The target was a DUF6291 domain-containing protein from Holdemanella.

Target sequence: MVDNSKPKTQKIGMVVYFDWIDTLDSLSDKQSSDLMKHILKYGKSLYEGTEIAPPSDPFVKLAFQTMKGQLDRDYQKWLNKCEQNKRNIMKRYNKDESNFDPLNP

Starting nanobody, numbered sequentially along the chain: QVQLVESGGGLVQAGDSLRLSCAASGRTSSIKIVAWFRQAPGKEREFVAAIFWKAGLTYYADSVRGRFTISKDNAKNTVNLRMNSLKSEDTAIYYCAADVRPRDEPGYSEEVYDYWGQGTQVTVSS

All structures and binding effects described here were predicted by computation, and none was measured.

## Round 1

With Arg103→Phe + Gly107→Arg in CDR3, the nanobody was expected to be a much weaker binder. Arg103 had made a backbone hydrogen bond to target Ser28, and Gly107 had grazed target Phe59, where a long side chain might not fit. The variant could not be placed reliably, and the starting nanobody remained the working design.

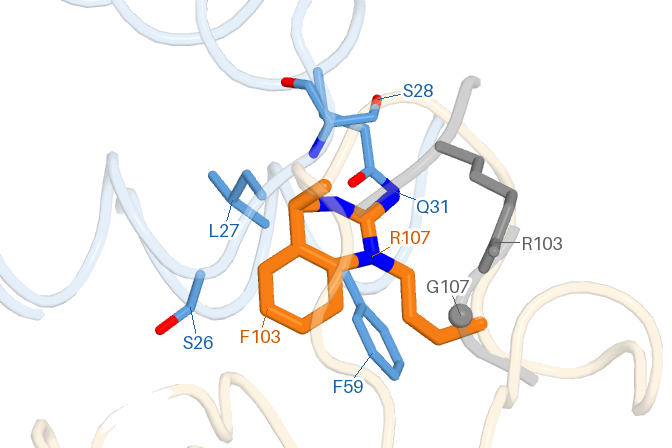
Arg103→Phe + Gly107→Arg overlaid on the earlier pose near target Ser28 and Phe59, with old side chains gray, new ones orange and target residues blue. Each close-up shows one of several predicted models, with close polar atoms joined by dashes; some don't hold up in repeat predictions, and the text doesn't count them.

## Round 2

Lys54→Arg + Tyr108→Ile gave a predicted stronger binder, which became the working design. In CDR2, Arg54 kept lysine's contact with target Asp22 and added a salt bridge, while CDR3 position 108 loosened its contact with target Pro58. Pairing of guanidinium with carboxylate plausibly helped, although neither edit was tested alone.

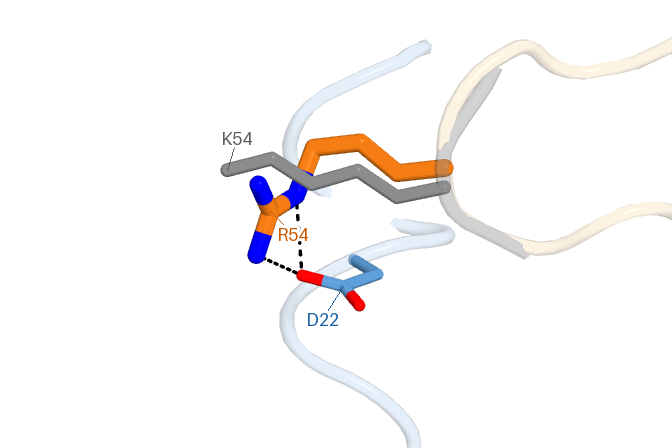
Lys54→Arg beside target Asp22.

## Round 3

Phe52→Trp + Gly107→Thr was expected to weaken binding greatly, and yielded no dependable pose. Phe52 in CDR2 had nestled against target Ser26, Leu27, Phe59 and Leu62. The larger indole may have overfilled this mostly nonpolar patch, or Thr107 may have crowded target Gln31 and Phe59.

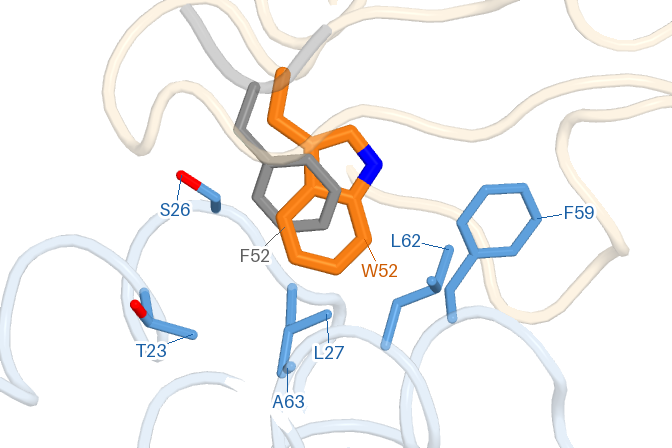
Phe52→Trp among target Ser26, Leu27, Phe59 and Leu62.

## Round 4

The CDR3 variant Arg103→Lys + Glu105→Ile was expected to be a stronger binder, and both edits were kept. Before and after, position 103 only skimmed target Ser28 and Gln31, as position 105 did Gln31. A negative charge was removed, but the contacts did not explain the gain.

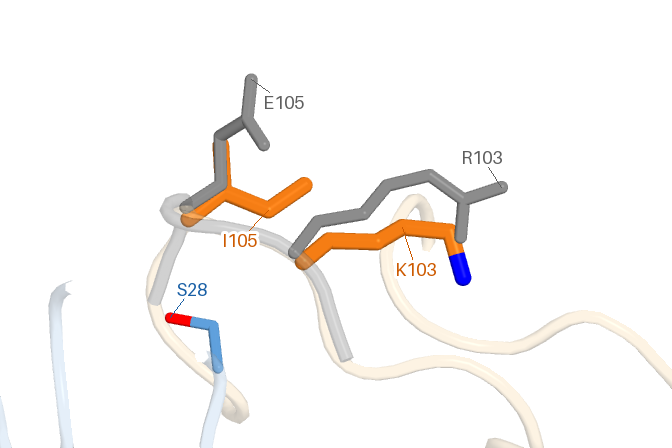
Arg103→Lys + Glu105→Ile with target Ser28.

## Round 5

Pro106→Met + Tyr113→Phe produced a far weaker predicted binder. In CDR3, Pro106 had brushed target Asp57 and Pro58, and Tyr113 had brushed target Phe59. Losing the rigid proline might have loosened the loop, but the variant's placement was too uncertain to show a cause.

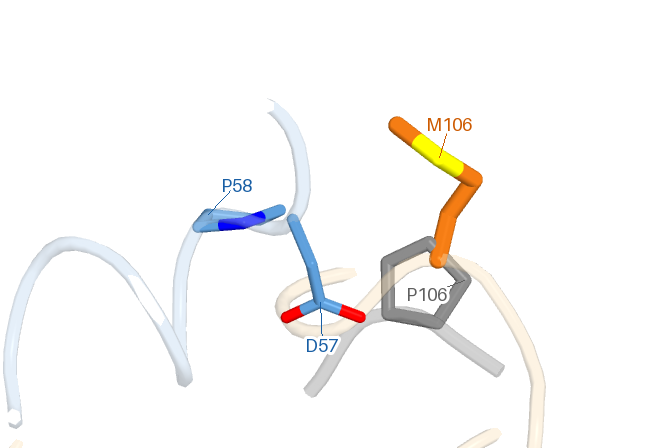
Pro106→Met near target Asp57 and Pro58.

## Round 6

After Lys32→Arg + Ile105→Gly, a weaker binder was expected. Arg32 in CDR1 stayed against target Ser26 and added a hydrogen bond to the target Asp25 backbone, while Gly105 still grazed target Gln31. However, binder Ala55 lost its packing with target Thr23, and binder Pro102 with Ser26, possibly outweighing the new bond.

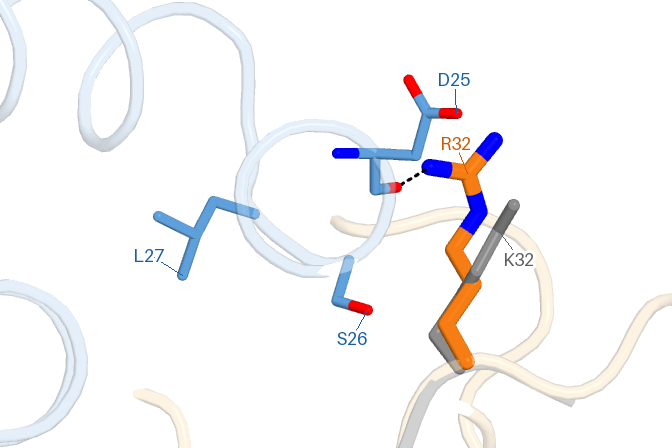
Lys32→Arg alongside target Asp25, Ser26 and Leu27.

## Round 7

Arg54→Glu + Pro106→Thr was expected to make a much weaker binder. The salt bridge to target Asp22 gave way to two negative charges close together. Repulsion was the likelier cause, since Thr106 retained the light contacts with target Asp57 and Pro58, although losing proline could also have mattered.

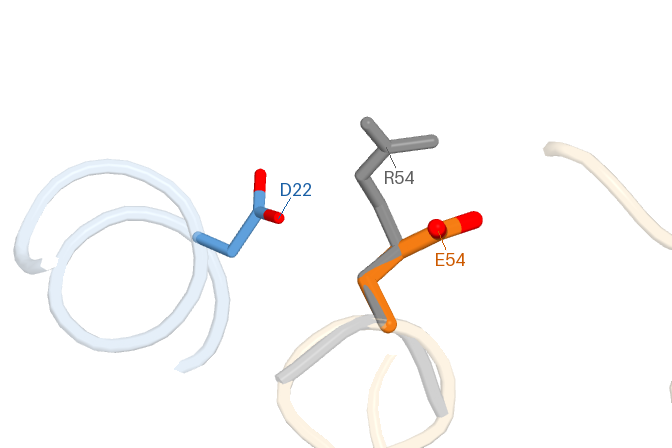
Arg54→Glu next to target Asp22.

## Round 8

Predicted binding fell sharply with Tyr59→Gln + Gly107→Arg, and no trustworthy pose emerged. The CDR2 Tyr59 ring had covered target Pro58, Phe59 and Leu62, a nonpolar surface probably ill suited to glutamine. Arg107 had also featured in round 1, so either edit could have been responsible.

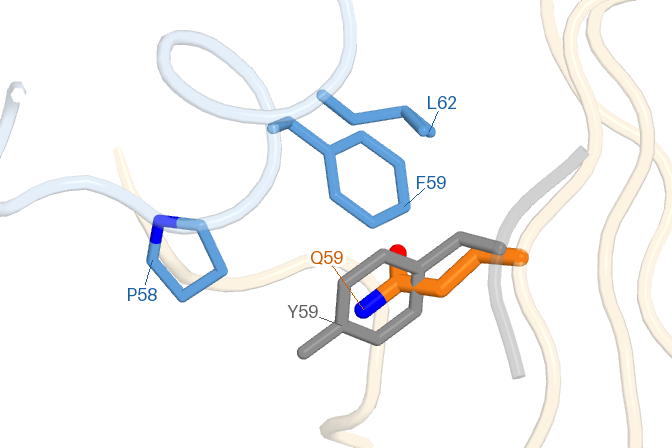
Tyr59→Gln with target Pro58, Phe59 and Leu62.

## Round 9

Thr58→Ile + Tyr59→Gly in CDR2 was expected to give a weaker binder. Without its ring, position 59 lost target Pro58 and Phe59 and, like position 58, only skimmed target Leu62. Binder Leu57 gained contact with target Thr23, apparently too little to replace the aromatic packing.

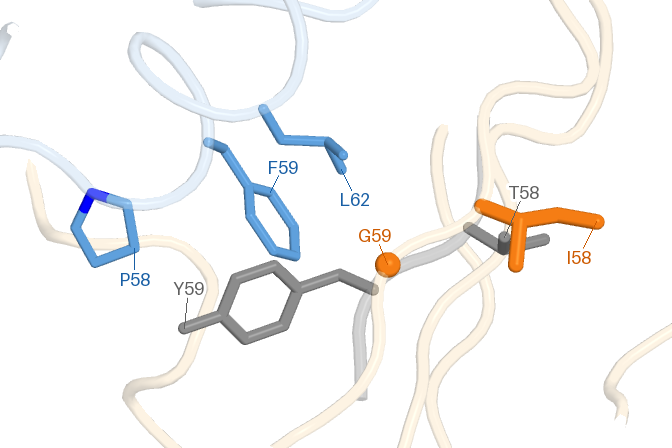
Thr58→Ile + Tyr59→Gly near target Pro58, Phe59 and Leu62.

## Round 10

The Leu57→Asn + Gly107→Asp variant was expected to be a far weaker binder and could not be positioned with confidence. Leu57 in CDR2 had rested against target Leu62, Ala63 and Thr66, and Gly107 beside target Phe59. Both edits brought polar groups toward largely nonpolar surface, where shedding water would presumably be costly.

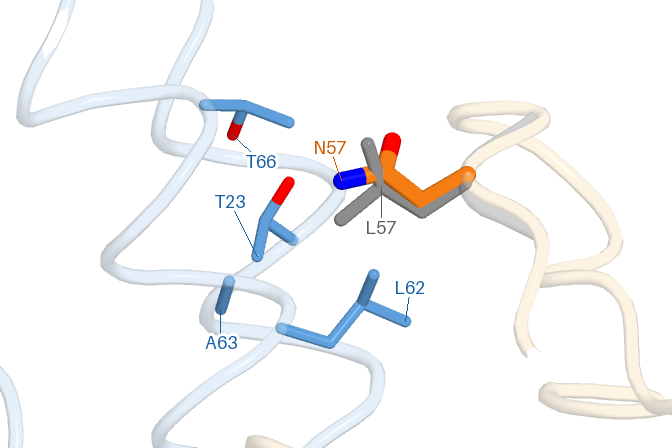
Leu57→Asn overlaid on the earlier pose, with target Thr23, Leu62, Ala63 and Thr66.

## Round 11

Thr58→Ile + Arg101→Thr was expected to yield a stronger binder, and both edits entered the working design. Position 58 still only grazed target Leu62, and CDR3 position 101 had no lasting target contact in either form. Their direct contacts thus left the gain unexplained, and an effect on loop shape was one possibility.

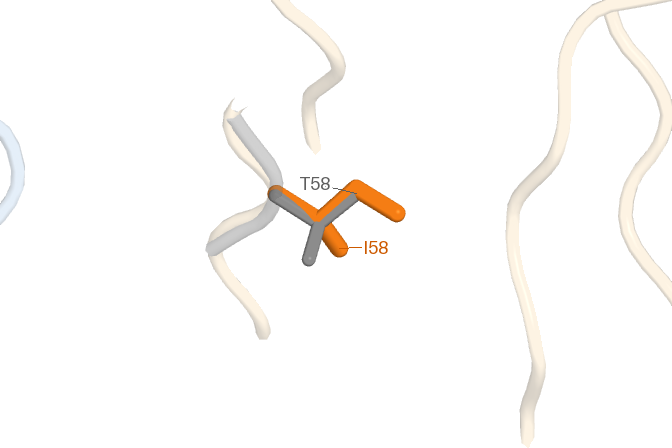
Thr58→Ile, with no target residue near enough to be drawn.

## Round 12

Ile58→Thr + Gly107→Ser made the predicted binder much weaker. Position 58 remained marginal to target Leu62, whereas Ser107 pressed against target Phe59. Packing was lost between framework Phe47 and target Phe59 and between binder Ile108 and target Pro58, as was binder Ile105's backbone hydrogen bond to target Gln31. Even serine may have displaced its neighbors, although the reversion at 58 could have contributed.

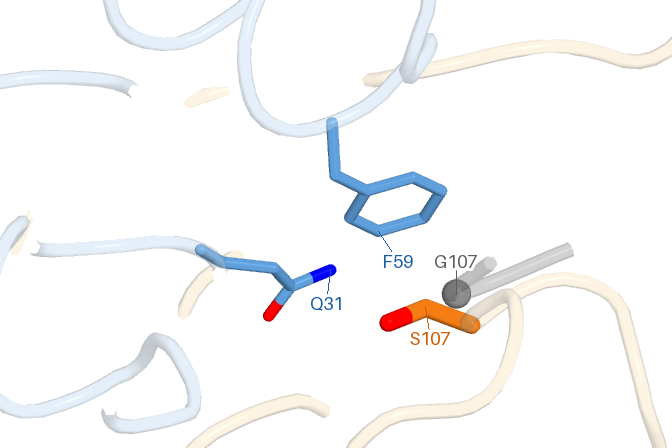
Gly107→Ser beside target Gln31 and Phe59.

## Round 13

For Arg54→Phe + Tyr113→Trp, the expectation was a much weaker binder. Phe54 still met target Asp22 but could not form a salt bridge. Trp113 made fuller contact with target Phe59, yet the same contacts of binder Phe47, Ile105 and Ile108 disappeared as in round 12, suggesting that added bulk did not compensate.

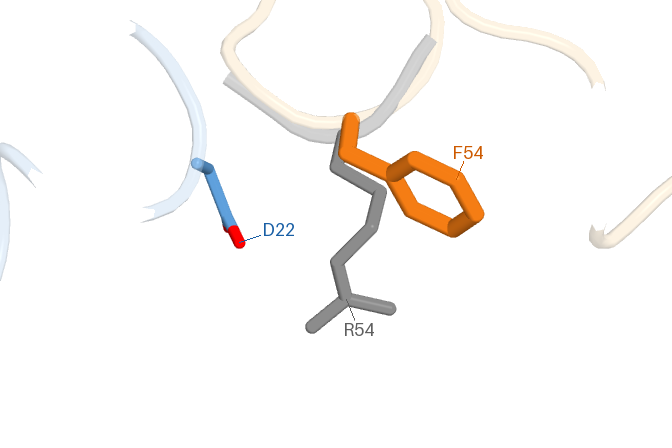
Arg54→Phe with target Asp22.

## Round 14

Lys32→His + Leu57→Val was expected to give a far weaker binder, with no reliable placement. Valine, though nonpolar, may have been too short to span target Leu62, Ala63 and Thr66. Histidine might equally have failed to reproduce lysine's contact with target Ser26.

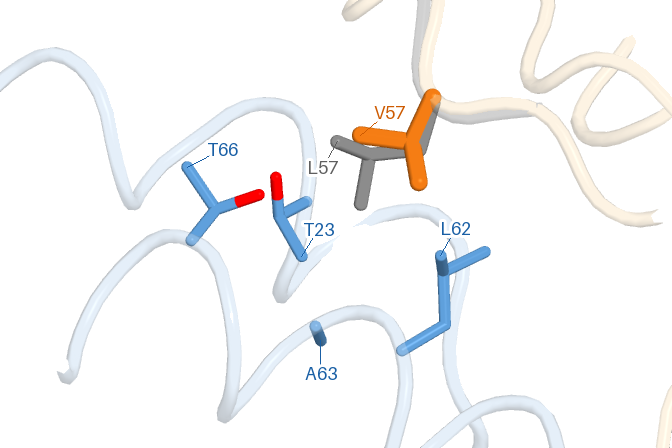
Leu57→Val superimposed on the earlier pose near target Thr23, Leu62, Ala63 and Thr66.

## Round 15

With Asp99→Ser + Tyr113→Phe in CDR3, the nanobody was expected to be a weaker binder. Position 99 had no persistent target contact before or after, and position 113 lost its faint one with target Phe59. Binder Phe47 and Tyr59 also lost their packing there, and binder Ile105 its bond to target Gln31. Either original side chain may have braced the loop.

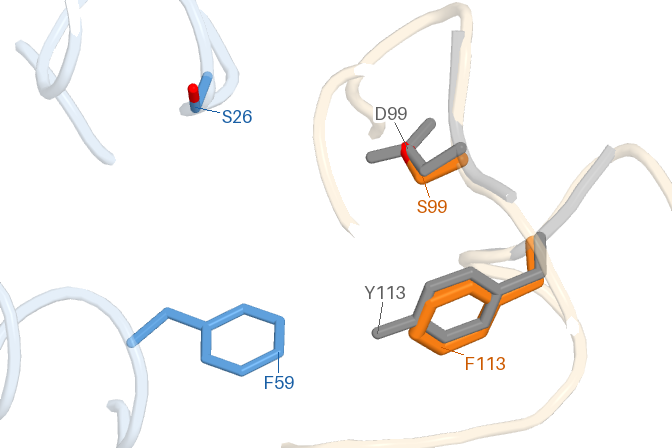
Asp99→Ser + Tyr113→Phe with target Ser26 and Phe59.

## Round 16

Ile105→Pro + Pro106→Leu led to a much weaker predicted binder. The backbone hydrogen bond to target Gln31 vanished, perhaps because proline constrains the chain and lacks an amide hydrogen. Leu106 settled against target Asp57 and Pro58, but binder Phe47 and Ala50 lost their packing with target Phe59, and binder Ile108 with Pro58.

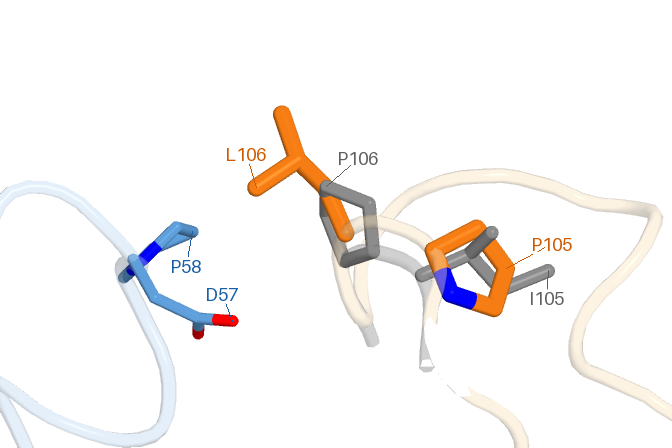
Ile105→Pro + Pro106→Leu near target Asp57 and Pro58.

## Round 17

Arg54→Tyr + Ile108→Ser was expected to produce a much weaker binder. Tyr54 touched target Asp22 without a salt bridge, the small Ser108 gave up target Pro58, and binder Phe47 lost its packing with target Phe59. A new backbone hydrogen bond from binder Lys103 to target Ser28 apparently fell short of offsetting these losses.

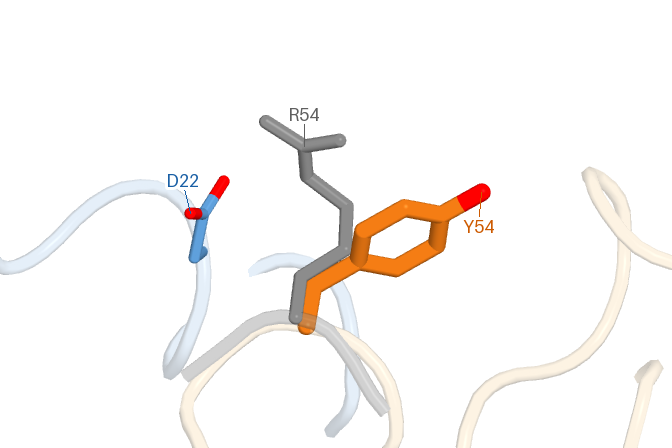
Arg54→Tyr beside target Asp22.

## Final design and target preferences

The working design from round 11 was the best overall, carrying Lys54→Arg + Thr58→Ile + Arg101→Thr + Arg103→Lys + Glu105→Ile + Tyr108→Ile. It was expected to be a much stronger binder than the starting nanobody, and its interface was modelled with moderate confidence.

Final sequence: QVQLVESGGGLVQAGDSLRLSCAASGRTSSIKIVAWFRQAPGKEREFVAAIFWRAGLIYYADSVRGRFTISKDNAKNTVNLRMNSLKSEDTAIYYCAADVTPKDIPGISEEVYDYWGQGTQVTVSS

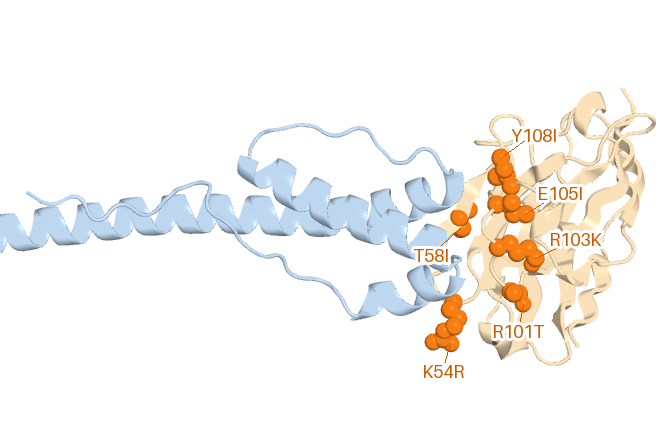
The final complex, with the target pale blue, the binder pale orange and side chains differing from the start as orange spheres.

The predictions favored nonpolar cover for the helical target surface around Pro58, Phe59 and Leu62. Binder Phe52 and Tyr59 supplied aromatic rings and Leu57 aliphatic reach, supported by Ile33, Phe47, Ala50 and Ile108. Opposite target Asp22, they favored arginine at binder position 54, and every variant with an acidic or aromatic residue there fared much worse. Binder Lys32, Pro102, Asp104 and the Ile105 backbone engaged the target stretch from Ser26 to Gln31 through packing and hydrogen bonds.

The predictions disfavored variants that replaced binder Gly107 or Pro106, enlarged Phe52, altered Tyr113, or put smaller or polar residues at 57 or 59. New contacts did not pay off when established ones were lost. Because all edits came in pairs, these preferences for individual positions remained inferences.